# Fitting an antibody to a surface that mixes hydrocarbon and charge

Hydrophobic side chains favor being covered, while charged ones pay a price for leaving water. A binder has to satisfy both at this site on a PH domain-containing protein from a Microscillaceae bacterium, where valines, an isoleucine and aromatic rings lie among lysines, an arginine and a glutamate.

Target sequence: MEKIEFAYVNTFGFQKNENLFVFKLLGQDQEFYIALDNLAAKTWIVKIVQCYREYVNLSFVFDSQFQVINIIE

Starting antibody Fv: VH: EVQLQESGAELMKPGASVKISCKATGYSVTDHLMEWIKQRPGHSLEWIGEIDVRFGSTYYNEKVKGKVTFTADASSNTAYMQLSSLTSEDSAVYYCARLGTSIAYWGQGTTLTVSS VL: DIELTQSPATLSVTPGDSVSLSCRASQSVLNLLHWYQQKSHESPRLLIKYATELMSGIPSRFSGSGSGTDFTLSINSVETEDFGVYFCQQLIQLPLTFGGGTKLDIK

Modelled complex:
Amino acid sequence: MEKIEFAYVNTFGFQKNENLFVFKLLGQDQEFYIALDNLAAKTWIVKIVQCYREYVNLSFVFDSQFQVINIIE
Amino acid sequence: EVQLQESGAELMKPGASVKISCKATGYSVTDHLMEWIKQRPGHSLEWIGEIDVRFGSTYYNEKVKGKVTFTADASSNTAYMQLSSLTSEDSAVYYCARLGTSIAYWGQGTTLTVSS
Amino acid sequence: DIELTQSPATLSVTPGDSVSLSCRASQSVLNLLHWYQQKSHESPRLLIKYATELMSGIPSRFSGSGSGTDFTLSINSVETEDFGVYFCQQLIQLPLTFGGGTKLDIK
Repeated sequence: MEKIEFAYVNTFGFQKNENLFVFKLLGQDQEFYIALDNLAAKTWIVKIVQCYREYVNLSFVFDSQFQVINIIE
Repeated sequence: EVQLQESGAELMKPGASVKISCKATGYSVTDHLMEWIKQRPGHSLEWIGEIDVRFGSTYYNEKVKGKVTFTADASSNTAYMQLSSLTSEDSAVYYCARLGTSIAYWGQGTTLTVSS
Repeated sequence: DIELTQSPATLSVTPGDSVSLSCRASQSVLNLLHWYQQKSHESPRLLIKYATELMSGIPSRFSGSGSGTDFTLSINSVETEDFGVYFCQQLIQLPLTFGGGTKLDIK
């Protein structure tokens, strides 16, 4: 089950013990995840940080476990 | 074209409060995060926190919890940082800045001196 | 908090020397690391974004390398205008943090 969200990023950071990047979207309490061993992880994380700091919306595609499958500008 | 202009130097007594302003020109403060940074003489830069004026949220470094308050006035395009209960440890230069991933703008700095 | 450790703390050189300044992060910051120059009584100036990308108007004698945890700022043939303090900054997570700085001094 895939879920598409068009949103601003609100918070983000690394979860050291889980090898994950964790973030939240503006107006939501749900945590979303990127596994650091994902081949796209570096690209996605840089885009998230850029868009947070530059105030740009992103379209996210998540799986049923709230992990990022894709990010669309 | 983008410029951040801070208020002038302040000489304050311990226990007082001070409010430093940062006026932006060339862009709207509602379109970008505003950062505040402290630099004590002989020390490195210390990030105090940031304000998101559009969404009304603030993020403070845990080290300054209870010391600092950020506000902004969109109509005057000005951000503010208030420091309370001043001590000699608050004597420093304070910068406002727009710290993006691709570009950075810094105010000229406001020198705060807290003399006992 | 992500700690950035810069070395050496001070580097004394003669104009014309080439130097390398180190910044090491306590955990990966990917390429989200910036380099600043701060001259006496001035605001910091962004030199290099994303570890390696030289800002417009910065002389080509400056370059940056590295990713993850180990980063280097190199100055090829130092000029007198280059003396000052250099520091790195990570942008990958809050709180934003800066390195302790490397002072580049004339010998």

Every structure and binding outcome described here is a computational prediction, with nothing measured. Binder residues are marked HC (heavy chain) or LC (light chain), and numbering is sequential along each chain.

In the starting model, HC Glu35 and HC Glu50 form salt bridges with target Arg53, while HC Leu33 lies against target Tyr52 and Arg53. The light chain covers a helical patch made of target Ile45, Val46 and Val49. Each variant is compared with the parent sequence, meaning the best design so far.

## The helical patch and the tyrosine-rich flank

Q: LC Leu30, in CDR-L1, rests against target Lys42 and Ile45. Is LC Leu30Ile predicted to damage the interface?

A: No, it is predicted to benefit binding, and it enters the parent sequence. Isoleucine keeps both contacts and adds target Val46. Moving the side chain's branch closer to the backbone probably gives a closer fit to the helix.

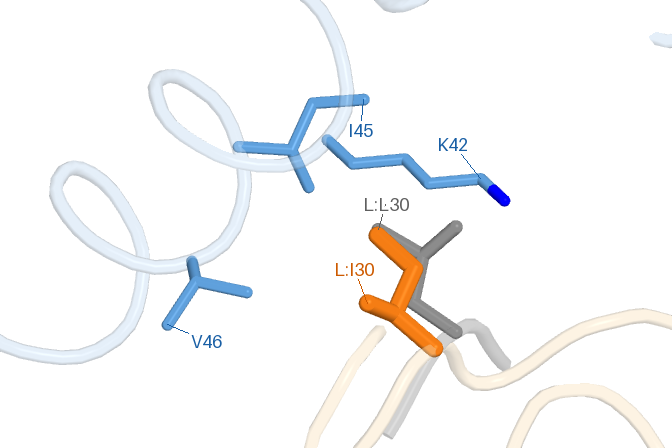
LC Leu30Ile, with the old side chain in gray, the new one in orange, and target Lys42, Ile45 and Val46 in blue. Dashes in these pictures mark polar contacts in a single prediction; only those that persist from model to model count as bonds in the text.

Q: HC Arg54, in CDR-H2, lies against target Tyr55. Might the HC Arg54Lys variant be expected to bind more poorly?

A: No; predicted binding is similar, and the parent sequence keeps arginine. Lysine meets the same ring, which suggests that either long, positively charged side chain can supply this contact.

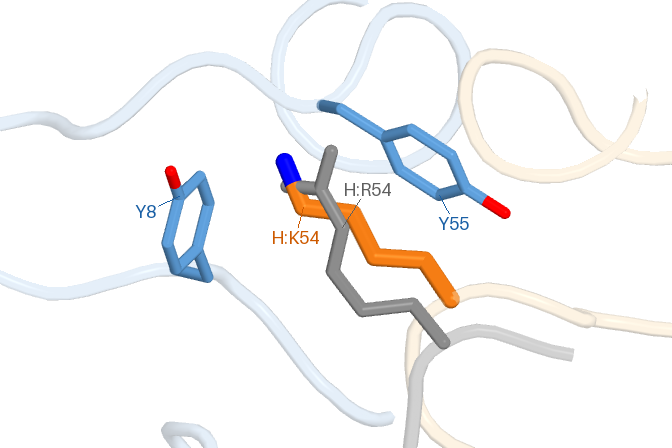
HC Arg54Lys beside target Tyr8 and Tyr55.

Q: LC Leu91, in CDR-L3, only grazes target Phe12, Val49 and Arg53. Is predicted binding gained or reduced with LC Leu91Asp?

A: Reduced in the model, so leucine stays. Aspartate contacts target Arg53 and forms a salt bridge with it, but HC Thr101 loses its packing against target Gln50 and Arg53 and a hydrogen bond to target Glu54. The arginine already has two acidic partners, and a third may not repay the cost of stripping water from a carboxylate.

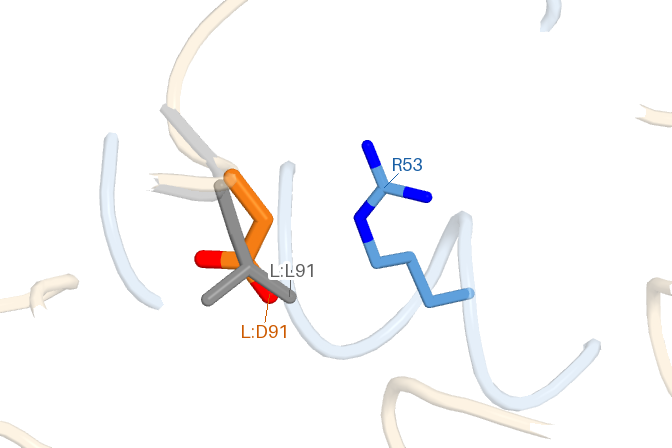
LC Leu91Asp beside target Arg53.

Q: Consider HC Tyr59Leu, at a CDR-H2 position with no lasting target contact. Does it raise, lower or preserve predicted binding?

A: It preserves predicted binding and is not carried forward. Leucine also finds no steady partner. Elsewhere, LC Leu94 gains contact with target Tyr52 while LC Tyr50 stops packing against target Gln50, changes that may offset each other.

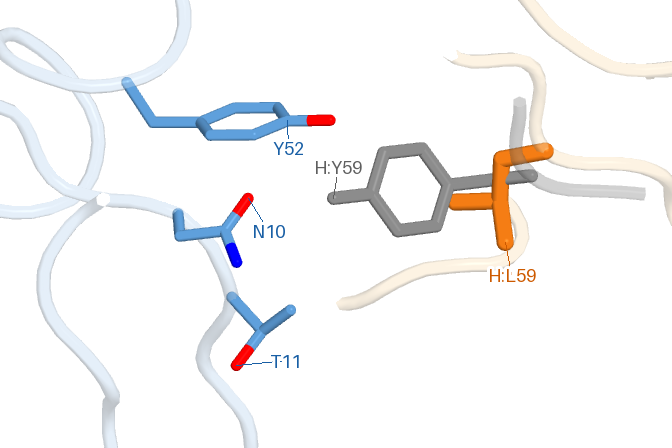
HC Tyr59Leu with target Asn10, Thr11 and Tyr52.

Q: HC Leu33, in CDR-H1, touches target Tyr52, Arg53 and Tyr55. HC Asp52, in CDR-H2, lies against target Tyr55 and hydrogen-bonds to it. Can you tell whether HC Leu33Ile/Asp52Glu damages the modelled interface?

A: Yes, predicted binding suffers, and both substitutions are dropped. Isoleucine loses target Arg53, and the longer glutamate shifts its packing and hydrogen bond from target Tyr55 to Tyr52. Shape and reach seem to matter even when chemical class is conserved, although neither substitution can be blamed separately.

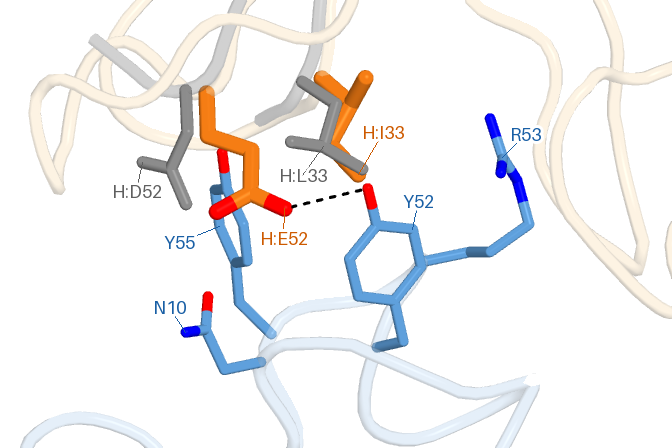
HC Leu33Ile/Asp52Glu with target Asn10, Tyr52, Arg53 and Tyr55.

## The light chain across helix and strand

Q: LC Ile92, in CDR-L3, contacts target Phe14 and Ile45. Might LC Ile92Val be expected to weaken binding?

A: No; binding is expected to be similar, and isoleucine remains. Valine, one carbon smaller, keeps target Phe14 but no longer reaches Ile45. That second contact appears dispensable here.

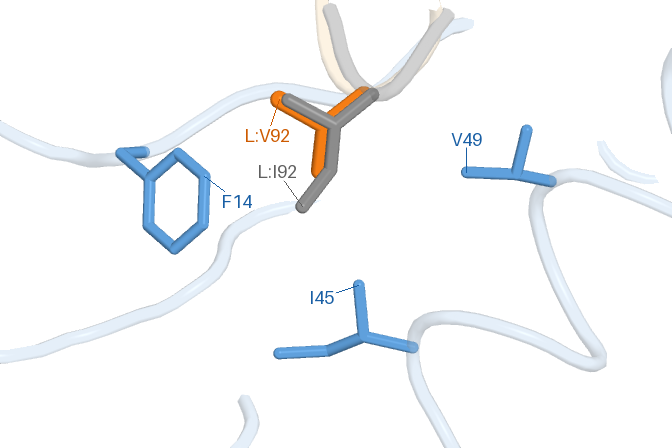
LC Ile92Val with target Phe14, Ile45 and Val49.

Q: LC Ile30 spans target Lys42, Ile45 and Val46. Is computed binding gained or reduced with LC Ile30Glu?

A: Computed binding is reduced, and the variant is set aside. Glutamate touches target Lys42 and Val46 but forms no salt bridge. LC Gln93 loses its hydrogen bond to the backbone of target Phe14, and LC Tyr50 its packing against target Gln50, although the HC Ser102 backbone gains a hydrogen bond to target Glu54. An unpaired charge beside a hydrophobic patch is a plausible cause: a nearby lysine does not guarantee an acid a partner.

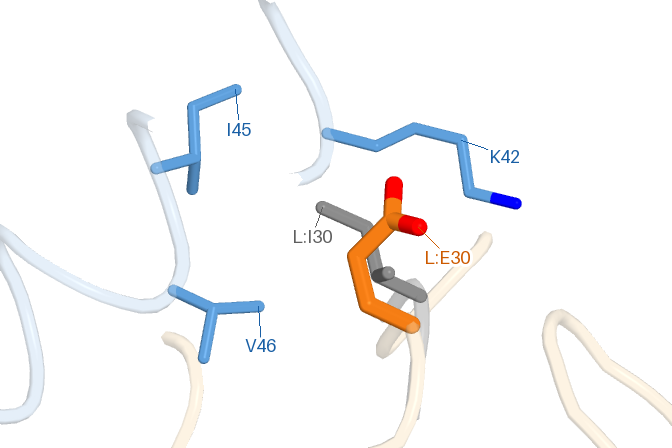
LC Ile30Glu beside target Lys42, Ile45 and Val46.

Q: LC Gln27, in CDR-L1, touches target Lys16 and hydrogen-bonds to it. Consider LC Gln27Trp. Does it raise, lower or preserve predicted binding?

A: It raises predicted binding and joins the parent sequence. Tryptophan gives up the hydrogen bond but lies against both target Lys16 and Phe14. Covering that surface with a broad ring is probably worth more than a polar bond that water can replace.

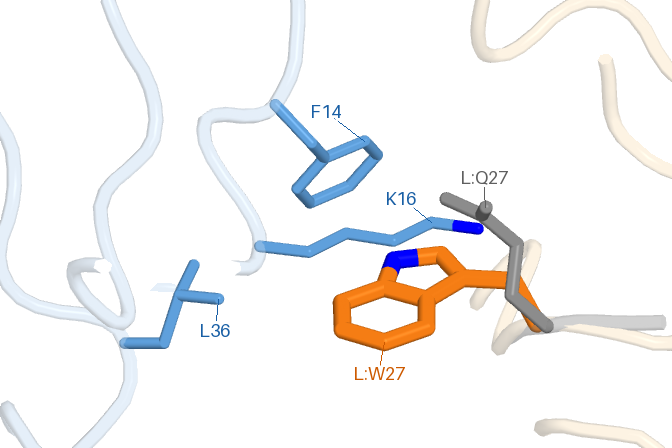
LC Gln27Trp with target Phe14, Lys16 and Leu36.

Q: LC Ile30 still meets target Lys42, Ile45 and Val46. Would LC Ile30Val harm the modelled interface?

A: No, predicted binding holds, and the parent sequence is unchanged. Valine keeps target Lys42 and Val46 while losing Ile45. Like isoleucine, it is uncharged and branches near the backbone, which may preserve enough of the fit.

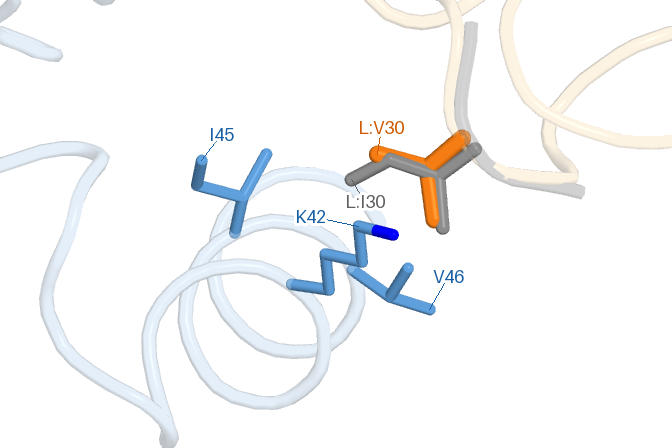
LC Ile30Val beside target Lys42, Ile45 and Val46.

Q: Starting from the same isoleucine and the same contacts, might the LC Ile30Asp variant be expected to bind more poorly?

A: Yes, far poorer binding is expected, so isoleucine stays. Aspartate touches only target Lys42. Target Phe14 also loses its packing with LC Trp27 and its backbone hydrogen bond with LC Gln93. Being shorter than glutamate, aspartate may have less freedom to turn its charge toward water, and the disturbance seems to spread to neighboring contacts.

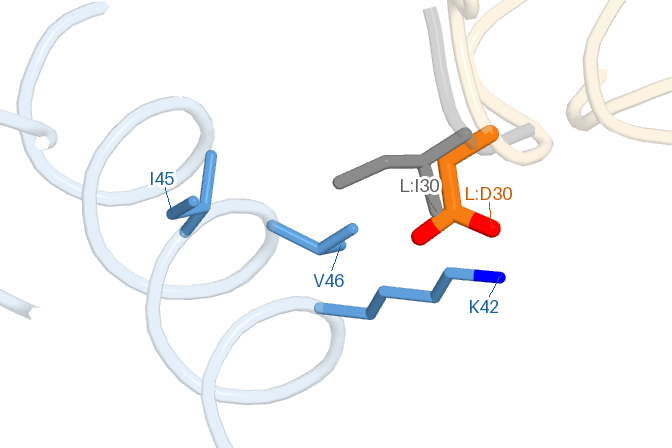
LC Ile30Asp beside target Lys42, Ile45 and Val46.

## Around the heavy-chain loops

Q: HC Asp31, in CDR-H1, just brushes target Tyr55. Is predicted binding gained or reduced with HC Asp31Ile?

A: Neither; the prediction is about the same, and aspartate is retained. Isoleucine makes equally faint contact, while HC Phe55 loses touch with target Tyr8. Extra hydrocarbon probably offers little where it covers so little of the target.

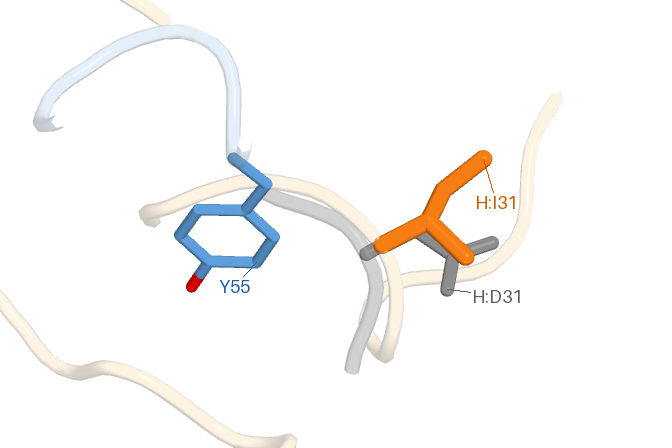
HC Asp31Ile near target Tyr55.

Q: HC Tyr59 remains without a steady partner on the target. Consider HC Tyr59Lys. Does it raise, lower or preserve computed binding?

A: It raises computed binding and becomes part of the parent sequence. Lysine hydrogen-bonds to the backbone of target Asn10 and to target Tyr52. Since leucine makes no difference here, the gain likely comes from a flexible donor reaching these groups, more than from removing the ring.

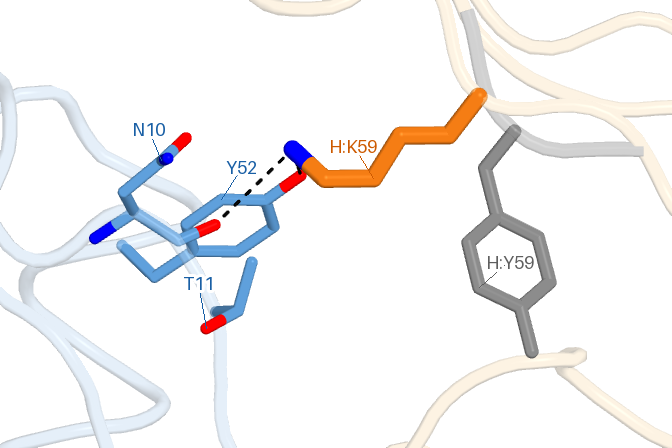
HC Tyr59Lys with target Asn10, Thr11 and Tyr52.

Q: HC Ser102, in CDR-H3, has only glancing contact with target Glu54. Is HC Ser102Leu predicted to damage the interface?

A: No, binding is predicted to hold, and serine stays. Leucine hardly engages target Glu54 either, so its added bulk probably lies outside the interface.

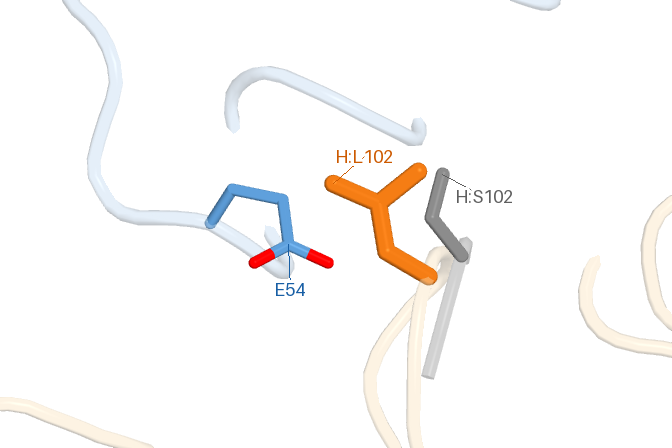
HC Ser102Leu near target Glu54.

## Along the helix and its aromatic neighbors

Q: LC Asn31, in CDR-L1, skims target Val46. Might the LC Asn31Asp variant be expected to bind less well?

A: No; similar binding is expected, and the substitution is not kept. Aspartate skims the same valine. The charge that is so costly at LC position 30 is tolerated one residue along, probably because it can stay in water.

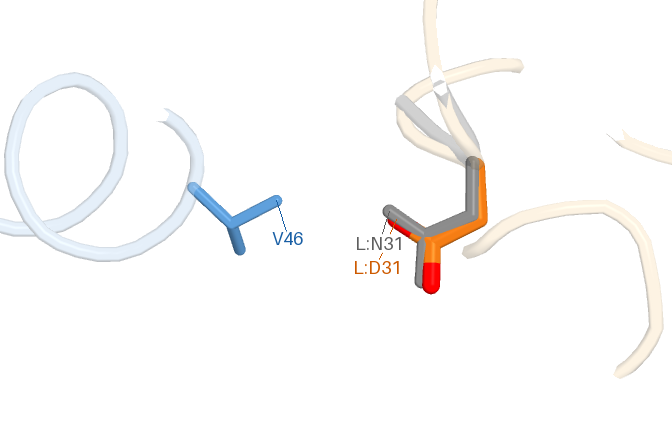
LC Asn31Asp near target Val46.

Q: With that asparagine still at the edge of target Val46, is predicted binding gained or reduced with LC Asn31Val?

A: Neither; it is essentially unchanged in the model, so asparagine remains. Valine makes no lasting target contact, although LC Tyr50 regains packing against target Gln50. This position seems to contribute little, whether polar, acidic or hydrophobic.

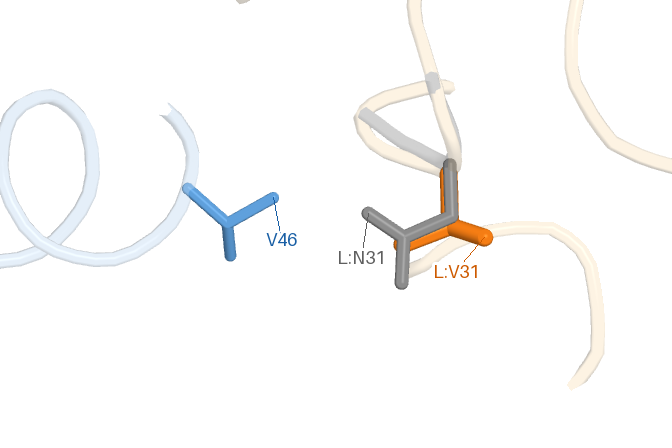
LC Asn31Val near target Val46.

Q: HC Asp31 brushes target Tyr55, and LC Ile30 covers target Lys42, Ile45 and Val46. Consider HC Asp31Glu/LC Ile30Gln. Does the pair raise, lower or preserve predicted binding?

A: It preserves predicted binding, and neither substitution is adopted. The glutamate stays peripheral. Glutamine loses target Ile45 and Val46 but lies along target Lys42 and hydrogen-bonds to its backbone, which may compensate. The pairing limits what can be concluded, but it suggests that the acids fare poorly at LC position 30 because of their charge more than their polarity.

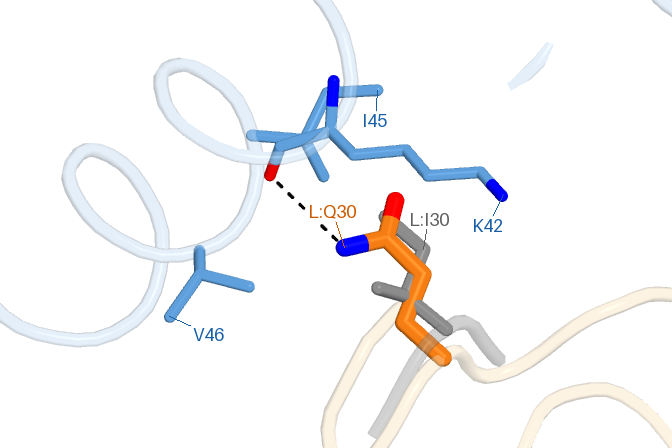
LC Ile30Gln beside target Lys42, Ile45 and Val46.

Q: HC Phe55, in CDR-H2, sits against target Tyr8 and Leu26. LC Tyr50, in CDR-L2, hydrogen-bonds to target Gln50. Can you tell whether HC Phe55Tyr/LC Tyr50Leu damages the modelled interface?

A: It does not; predicted binding benefits, and both substitutions enter the parent sequence. HC Tyr55 keeps the old ring's contacts and adds target Tyr55. LC Leu50 scarcely reaches target Gln50, and HC Thr101 loses its packing against target Arg53 and its hydrogen bonds to target Glu54. The added aromatic contact may outweigh these losses, but neither substitution is tested alone, so the credit belongs to the pair.

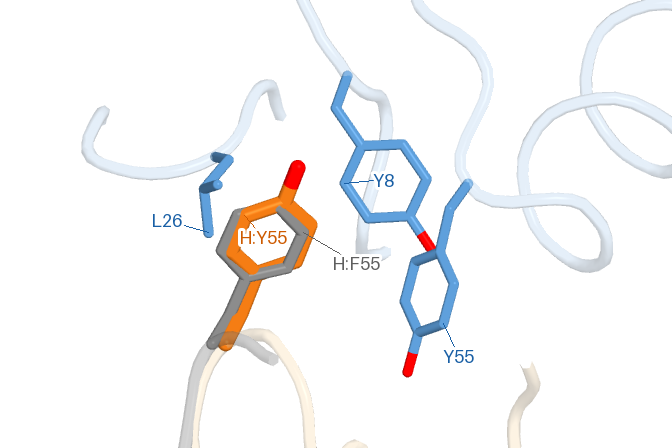
HC Phe55Tyr with target Tyr8, Leu26 and Tyr55.

Q: LC Leu91 now lightly touches target Val49 and Arg53. Might the LC Leu91Tyr variant be expected to bind more poorly?

A: No; predicted binding is similar, and leucine is retained. Tyrosine settles against both residues, while HC Thr101 recovers its hydrogen bonds to target Glu54 and also packs against it. The contacts do not explain why these additions bring no gain.

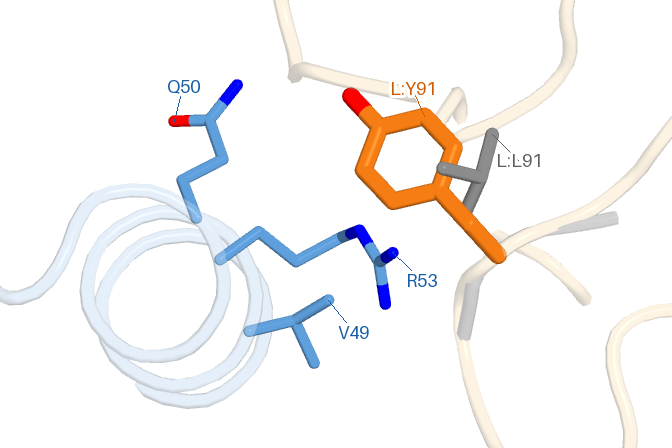
LC Leu91Tyr with target Val49, Gln50 and Arg53.

## The whole interface

The best design carries HC Phe55Tyr/Tyr59Lys and LC Gln27Trp/Leu30Ile/Tyr50Leu. It is predicted to bind far better than the starting antibody, and its interface is modelled with confidence.

Final sequence: VH: EVQLQESGAELMKPGASVKISCKATGYSVTDHLMEWIKQRPGHSLEWIGEIDVRYGSTKYNEKVKGKVTFTADASSNTAYMQLSSLTSEDSAVYYCARLGTSIAYWGQGTTLTVSS VL: DIELTQSPATLSVTPGDSVSLSCRASWSVINLLHWYQQKSHESPRLLIKLATELMSGIPSRFSGSGSGTDFTLSINSVETEDFGVYFCQQLIQLPLTFGGGTKLDIK

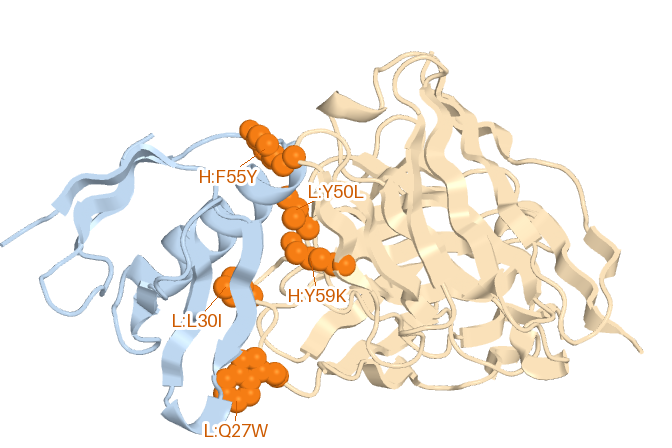
The final complex, with the target in pale blue, the binder in pale orange, and side chains that differ from the start as orange spheres.

On the heavy chain, the favored design keeps HC Glu35 and HC Glu50 paired with target Arg53, supported by a backbone hydrogen bond from HC Leu99. These positions are never varied, so their importance is inferred from the structure. Around the target's tyrosines, the predictions favor keeping HC Leu33 and HC Asp52 together and placing a long hydrogen-bond donor, lysine, at HC position 59. They also favor HC Tyr55 in combination with LC Leu50.

On the light chain, the predictions favor a large aromatic ring at LC position 27 to cover target Phe14 and Lys16, and an uncharged side chain at LC position 30. Isoleucine does better there than leucine, with valine about as good, and glutamine is tolerated in a paired variant. LC Leu32 and LC Ile92 complete the hydrophobic cover, while LC Gln93 holds the backbone of target Phe14.

The substitutions tried at HC positions 31 and 102 and LC position 31 make little predicted difference. What the predictions most clearly disfavor is an acid at LC position 30 or 91, even though a positive charge on the target lies close to each.